# Mutating a nanobody against a Mut7-C RNAse domain-containing protein

The target was a Mut7-C RNAse domain-containing protein from Pseudomonadota.

Target sequence: MQKHPHKTRFLCDEMLKGLARWLRAAGYDTEICMSGVPDRLVLQQAVNEDRILITRDHKMMEFRDAGNSVIWLECNDTESCIAALASKTLINWLLNPFSRCLQCNTPLIEASADKMERVPDESRKLAHPLRYCPVCDKVYWEGSHVERMRSRLRAWANQPAKSLSKS

Starting nanobody, numbered sequentially along its chain: QVQLQESGGGLVQAGGSLRLSCAASGRPPNPKEMAWFRQTPGKEREFVAAILIRRMQALYADSVKGRLTISRGNAKNTVSLQMNVLKPDDTAVYYCAALGVDDFGIREYWGQGTQVTVSS

Predicted starting complex, target first:
């Protein structure tokens, strides 16, 4: 039986690039729709790929098949959009952190030894694991940027615990 | 730093065919999605077709479905738009667009356009 949110896959409309980046950081397979694609075709893309469409466009809720495939968010910035999404569906912000390229959604692979040359000298002693996106040709390591992002993922993962507390 | 170059536009009679091509170059040269849009003077730019390269899916506007086909081109990082049974209403500047990645994140890139004119 499938019990992990890892099987949930998302499509974000063009206004939610920041949210999509954070969903990728958490480990979710998340695509972003190009701007200018008609709403009906965006929904068709989501349905065809078995993705939940996350959108700020209320009109997406007007399609007949939207109820099972669309989450409409009312939000103005990435942090409010994260909170709005968490109120609408279960998100494990620590699903598989930093397992996917933040920029293109490709699953990261173990970096070959020669990729260490791209890590700043002061970071090389702490760069474990060293990960690589073969599509973007981008190296990822556990530097201060990743540490700050991981702290934010933990903070969001703990929000339901605060909400579930009874005073 | 991603650059898009369209080619293949021109003048054709109604019922005729054209093949547009768009090549992506620069760093990185691997866009995830490429698309065609078109614009007629006095109208808003409209979506024509997109190809989701890694997901092997193409999307088409209703007005072109069955007549226009987007596909990967012969060269790496190239897409083509095969345009058949052309109508005067297809007259427009056709723009190639790509969803790519640069040092600052996900970016949309646009070509300068190629004119397609369909005479009756």
């Amino acid at each position: 039986m499938q019990k992990h949110p890892h099987k949930t896959r998302f499509l974000c409309d063009e206004m939610l690039k920041g949210l999509a980046r954070w969903l990728r950081a958490a480990g979710y397979d998340t695509e972003i729709c190009m701007s200018g694609v008609p709403d009906r075709l965006v929904l068709q893309q989501a349905v065809n790929e078995d993705r939940i469409l996350i959108t700020r466009d209320h009109k997406m809720m007007e399609f007949r098949d939207a109820g099972n495939s669309v989450i409409w968010l009312e939000c103005n910035d990435t942090e409010s959009c994260i909170a709005a999404l968490a109120s609408k569906t279960l998100i494990n912000w620590l699903l598989n952190p930093f397992s996917r390229c933040l920029q293109c959604n490709t699953p990261l692979i173990e970096a070959s030894a020669d990729k260490m040359e791209r890590v700043p000298d002061e970071s090389r002693k702490l760069a474990h694991p060293l990960r690589y996106c073969p599509v973007c040709d981008k190296v990822y390591w556990e530097g201060s940027h990743v540490e700050r992002m991981r702290s934010r993922l933990r903070a969001w993962a703990n929000q339901p615990a605060k909400s579930l507390s009874k005073s | 730093q991603v650059q898009l170059q369209e080619s293949g536009g021109g003048l054709v009679q109604a019922g005729g065919s054209l093949r547009l091509s768009c090549a992506a170059s620069g760093r990185p040269p691997n866009p995830k999605e490429m698309a065609w849009f078109r614009q007629t003077p006095g109208k808003e730019r409209e979506f024509v077709a997109a190809i989701l390269i890694r997901r092997m899916q193409a999307l088409y506007a209703d007005s072109v479905k069955g007549r226009l086909t987007i596909s990967r081109g012969n060269a790496k990082n190239t897409v083509s738009l095969q345009m058949n049974v052309l109508k005067p209403d297809d007259t427009a500047v056709y723009y190639c667009a790509a969803l790519g990645v640069d040092d600052f994140g996900i970016r949309e890139y646009w070509g300068q356009g190629t004119q397609v004119t369909v005479s009756s």

All structures and changes in binding were computer predictions, not laboratory measurements.

1. N30V/V101I/E108T was predicted to be harmless but no help, so the starting nanobody remained the working design. In CDR3, E108 had hydrogen-bonded to the target's S35, whereas threonine bonded to its E14 and lay against its M34. I101 kept valine's contact with target Q103 and traded C136 for C104. Position 30, in CDR1, had no stable partner before or after.

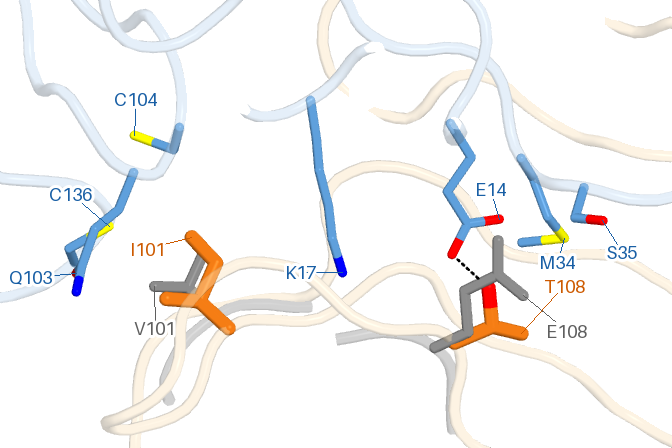
E108T and V101I with target E14, M34, S35, Q103, C104 and C136, showing old side chains in gray, new ones in orange and target residues in blue. Only one of the repeated predictions is pictured each time, with dashes for its possible hydrogen bonds; the text goes by what most predictions agree on, which may be fewer bonds.

2. R55L/L59N/D102Y was computed to be strongly unfavorable. In CDR2, R55 had formed salt bridges with the target's E31 and E49, which leucine cannot do. L59 had grazed the target helix bearing L41, Q44 and Q45, and D102 had grazed target Q103. The candidate could not be placed reliably, and no single mutation could be blamed.

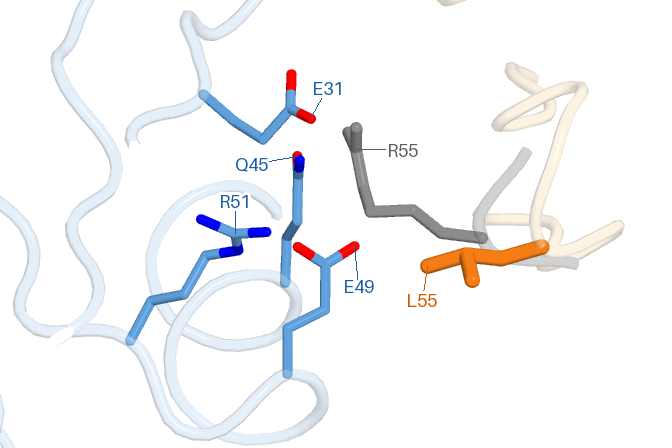
R55L laid onto the earlier design's pose, with target E31, Q45, E49 and R51.

3. F104D left predicted binding essentially unchanged and was not adopted. Neither the aromatic ring nor the carboxylate engaged the target steadily from this CDR3 position, which probably explained why such a large chemical change was tolerated.

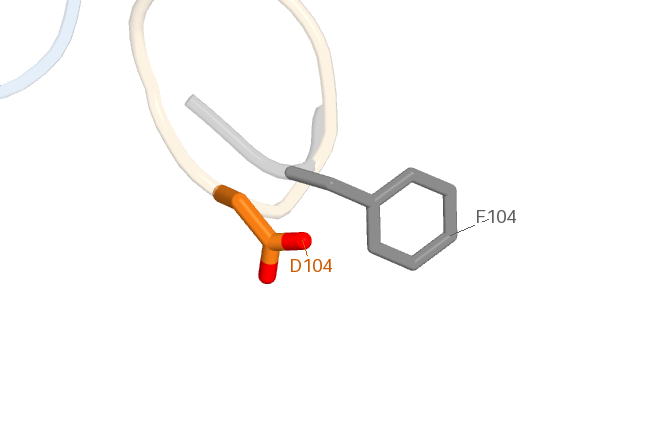
F104D, with the old binder laid onto the new pose and no target residue near enough to draw.

4. I106L performed on a par with the working design in silico, and isoleucine stayed. This CDR3 side chain switched from resting against target Q103 to resting against target I32. The two isomers have similar size and hydrophobicity, and one contact apparently served as well as the other.

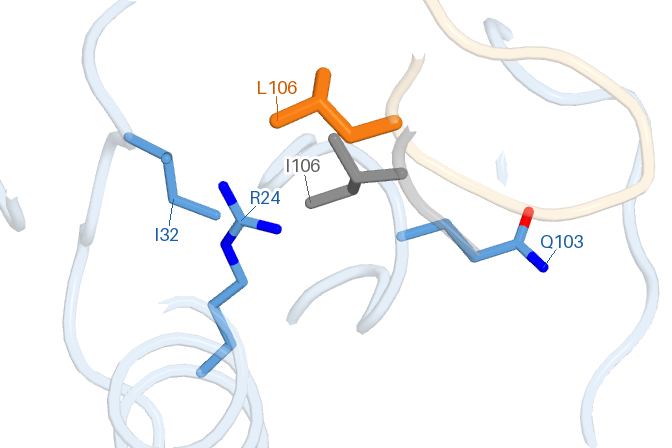
I106L with target R24, I32 and Q103.

5. L52M/G105R/I106T was predicted to impair binding. In CDR2, L52 had sat against target Q45, but the longer methionine only brushed it and E49. R105 lost glycine's faint contact with target Q103, and binder Q57 lost its hydrogen bond to target N48. New contacts did not compensate: T106 met target K17 and I32, with a backbone hydrogen bond to K17, and binder F104 reached target K138.

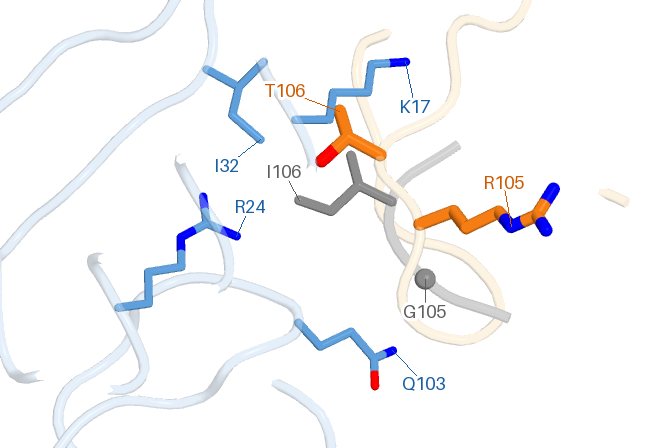
I106T and G105R with target K17, R24, I32 and Q103.

6. G105L underperformed in silico. Leucine found no lasting partner where glycine had skimmed target Q103. Neighboring F104 gained contacts with the target's L102 and H145, but binder Q57 again lost its bond to target N48. Glycine permits backbone shapes that other residues resist, so a side chain here may have distorted CDR3.

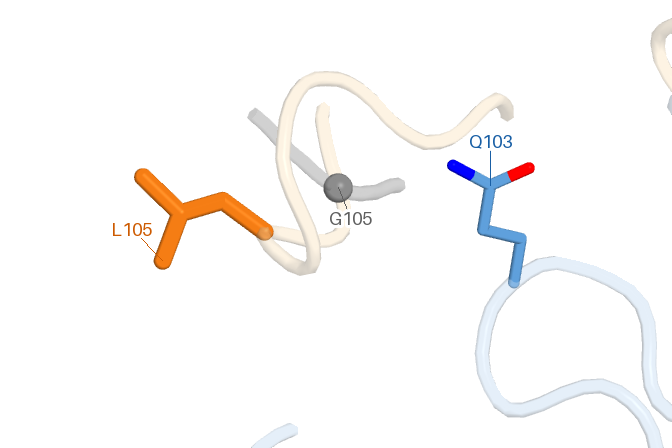
G105L with target Q103.

7. E33K/D103E/E108G was predicted to destabilize the complex severely. E33, in CDR1, had lain against target M34, D103 had lightly met target Q103, and E108 had hydrogen-bonded to target S35. The candidate reversed one charge and removed a side chain beside the same target loop. Either could have mattered, but no trustworthy arrangement emerged to show the new contacts.

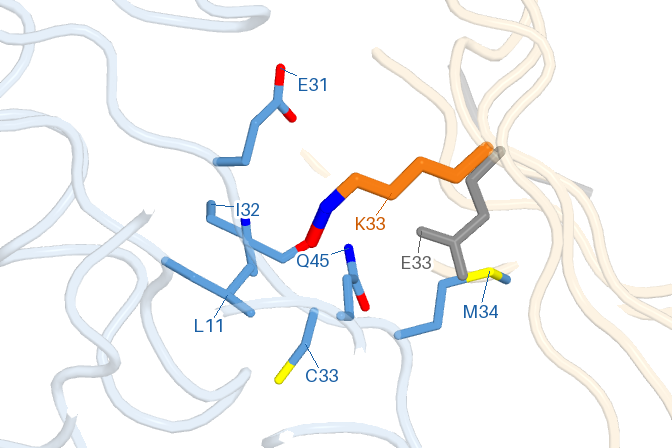
E33K with target L11, E31, I32, C33, M34 and Q45.

8. N30E/E33L/R55Q underperformed by a wide margin in silico, and its position on the target was uncertain. N30 had had no regular partner, but E33 had rested on target M34, and neutral glutamine could not reproduce the salt bridges from R55 to target E31 and E49. The three effects could not be separated.

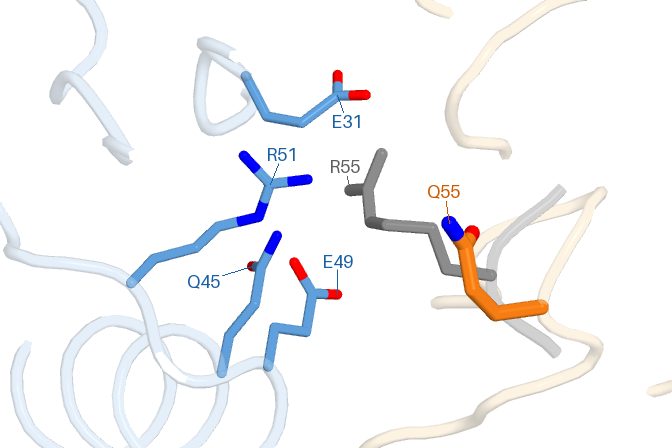
R55Q laid onto the earlier design's pose, with target E31, Q45, E49 and R51.

9. E33S/R54Q/E108N was computed to be unfavorable. The short S33 hardly reached target M34, N108 kept only the hydrogen bond to the backbone of target S35, and Q54 lost a marginal contact with target V135. Binder F37 also came away from target M34, and binder R55 from target E49. Shorter side chains may have loosened the hold on the M34 loop, although no mutation was tested alone.

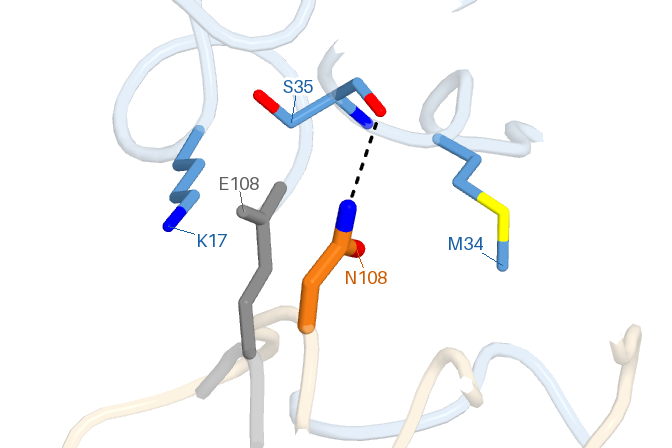
E108N with target K17, M34 and S35.

10. D103S was predicted to be harmless, without a gain that would carry it forward. Serine, like aspartate, only brushed target Q103, while binder A97 picked up a contact with target M34. The negative charge at this CDR3 position therefore seemed dispensable.

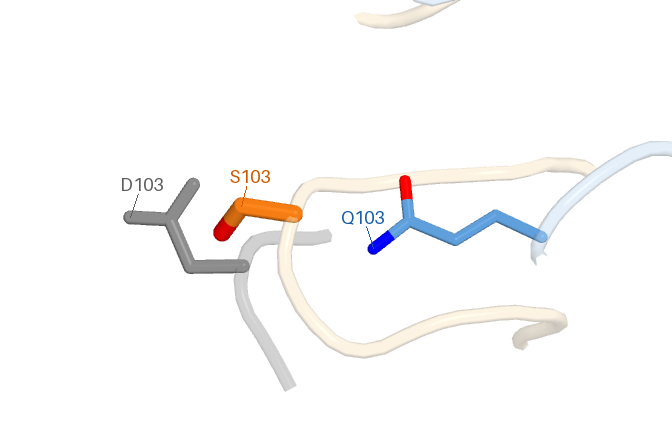
D103S with target Q103.

11. N30V/R55T/F104D was predicted to improve binding and became the working design. T55 gave up both salt bridges and only grazed target E49, but it also removed a positive charge from beside target R51. Binder K32 no longer sat near the like charge of target R24, and binder L59 settled against target Q44, though V101 eased off target Q103. V30 still lacked a partner, and D104 just reached target Q103. Relief of repulsion was a plausible explanation, but R55T was never isolated. The salt bridges were at least not essential in this combination.

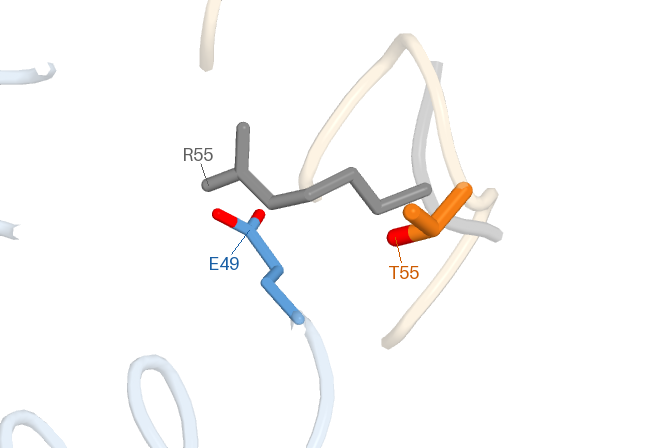
R55T with target E49, the old binder laid onto the new pose.

12. L59F/L99F/G105Q was predicted to be very harmful relative to the new working design, and it yielded no dependable model of the complex. L59 had contacted target Q44, L99 in CDR3 had contacted target M34, and the G105 backbone had hydrogen-bonded to target Q103. The larger rings may have crowded their sites, and replacing the glycine had already been unfavorable in candidate 6.

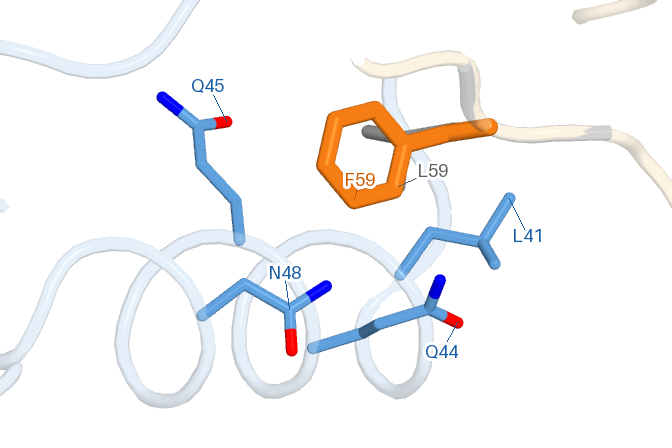
L59F laid onto the earlier design's pose, with target L41, Q44, Q45 and N48.

13. For L52F, the computed effect was unfavorable. Leucine had fitted against both Q45 and E49 on the target helix, whereas phenylalanine kept only Q45. A rigid ring was probably too bulky for this part of CDR2, consistent with the weakened contact of the longer methionine in candidate 5.

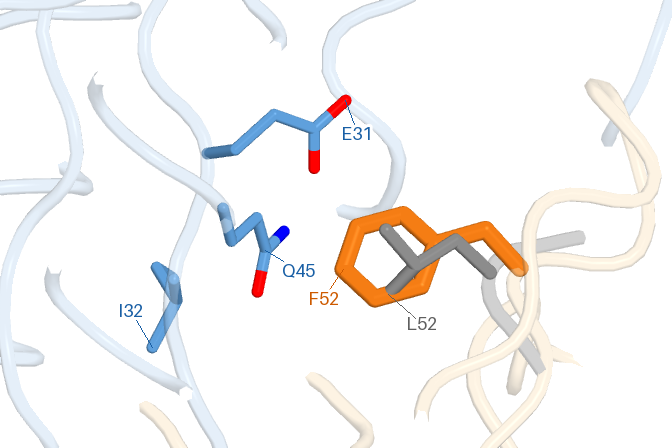
L52F with target E31, I32 and Q45, the old binder laid onto the new pose.

14. L52V outperformed the working design in silico and replaced it. Valine retained the contact with target Q45, while nearby binder T55 took over the contact with target E49. A compact, branched side chain may have let CDR2 fit the helix more closely, an inference that also agreed with the phenylalanine and methionine results.

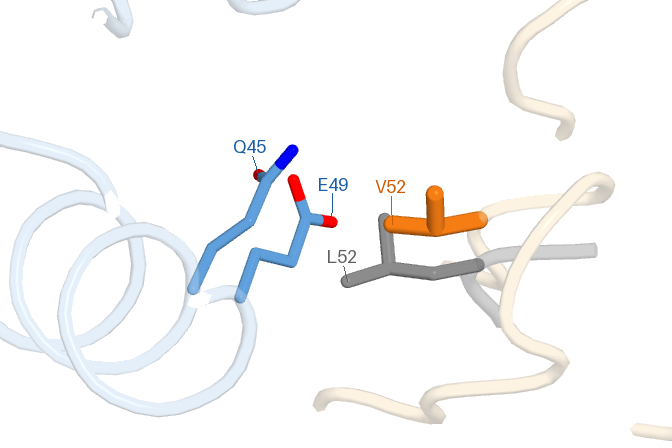
L52V with target Q45 and E49.

15. K32A/L99G/V101I was predicted to impair binding greatly, leaving the new contacts unresolved. In CDR1, K32 had formed a salt bridge with target E31 and a hydrogen bond to the backbone of target C104, both impossible for alanine's methyl group. Glycine removed the L99 side chain from target M34, and isoleucine enlarged a residue set against target Q103, C104 and C136. V101I had been tolerated within candidate 1, making the truncations likelier, though unproven, causes.

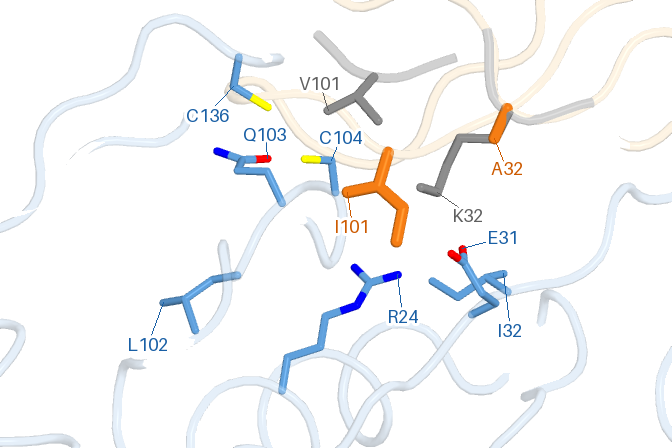
V101I and K32A laid onto the earlier design's pose, with target R24, E31, Q103, C104 and C136.

16. D102S/D103G/E108R was computed to be highly unfavorable and could not be positioned with confidence. D102 had skimmed target Q103, the D103 backbone had hydrogen-bonded to it, and E108 had bonded to target S35. Arginine cannot accept hydrogen bonds as a carboxylate does, and together the mutations made CDR3 much more positive. Either change might have contributed.

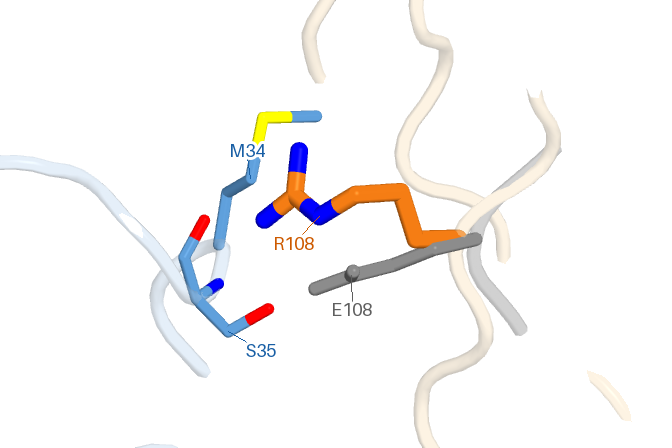
E108R laid onto the earlier design's pose, with target M34 and S35.

17. L99Q was predicted to destabilize the complex markedly. Glutamine still lay against target M34 and even added hydrogen bonds to the backbone of target I32 and C33. However, binder V52 and T55 lost their hold on target Q45 and E49. The site beside methionine appeared to prefer a hydrophobic partner, and satisfying a polar amide there may have drawn CDR2 out of place.

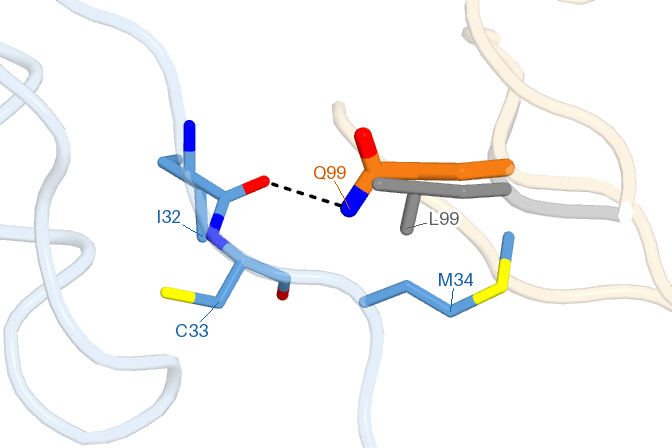
L99Q with target I32, C33 and M34.

18. R107N underperformed badly in silico. Neither residue made sustained contact with the target. Binder T55 came away from target E49, while binder L59 gained a contact with target Q45 and binder I106 a backbone hydrogen bond to target K17. These shifts did not explain so large a loss, though arginine may have helped to shape CDR3.

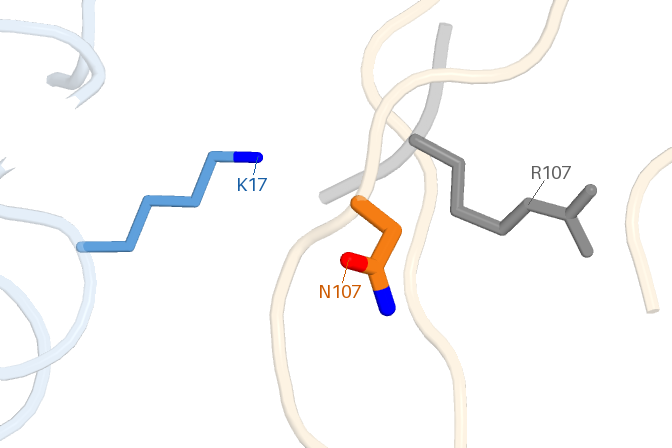
R107N with target K17.

The best design overall was candidate 14, which carried N30V/L52V/R55T/F104D. It far outperformed the starting nanobody in silico, and its interface was predicted with moderate confidence.

Final sequence: QVQLQESGGGLVQAGGSLRLSCAASGRPPVPKEMAWFRQTPGKEREFVAAIVIRTMQALYADSVKGRLTISRGNAKNTVSLQMNVLKPDDTAVYYCAALGVDDDGIREYWGQGTQVTVSS

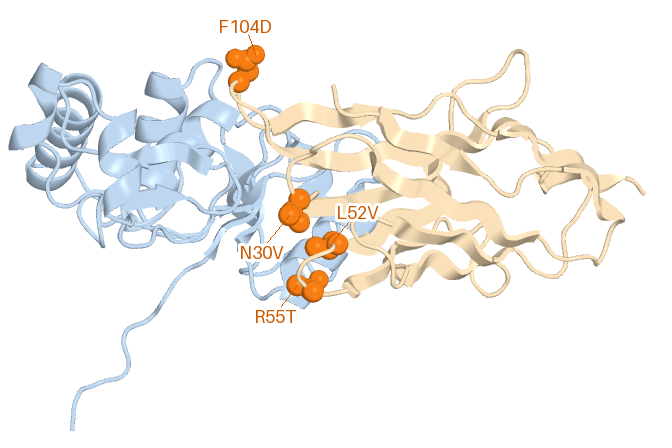
The whole final complex, with the target in pale blue, the binder in pale orange and side chains that differ from the start as orange spheres.

The predictions favored a binder that held three parts of the target. Along the target's loop from M34 to P38, binder E33, A35 and L99 surrounded M34, framework F37 and F47 supplied aromatic surfaces, and E108 hydrogen-bonded to S35. The clearest preference was for hydrophobic leucine at 99. Support for the two glutamates came only from combined mutations, and threonine at 108 was tolerated in one candidate.

Against the target's helix from R40 to E49, the models favored a small hydrophobic residue at binder position 52, accompanied by a short, neutral threonine at 55. Binder Q57 hydrogen-bonded to target N48, L59 rested on target L41, and D62 paired with target R40, although Q57 and D62 were never varied. Around target Q103 and C104, binder V101 provided a compact nonpolar surface and the D103 backbone a hydrogen bond, while positively charged K32 linked the target's C104 backbone to its E31.

The predictions argued against an aromatic ring at binder position 52, a polar amide at 99, a bulky replacement for G105 and asparagine in place of R107, and less directly against truncating K32. The side chains at 103, 104 and 106 appeared more forgiving. Overall, a close fit seemed to matter more to predicted binding than extra hydrogen bonds or salt bridges.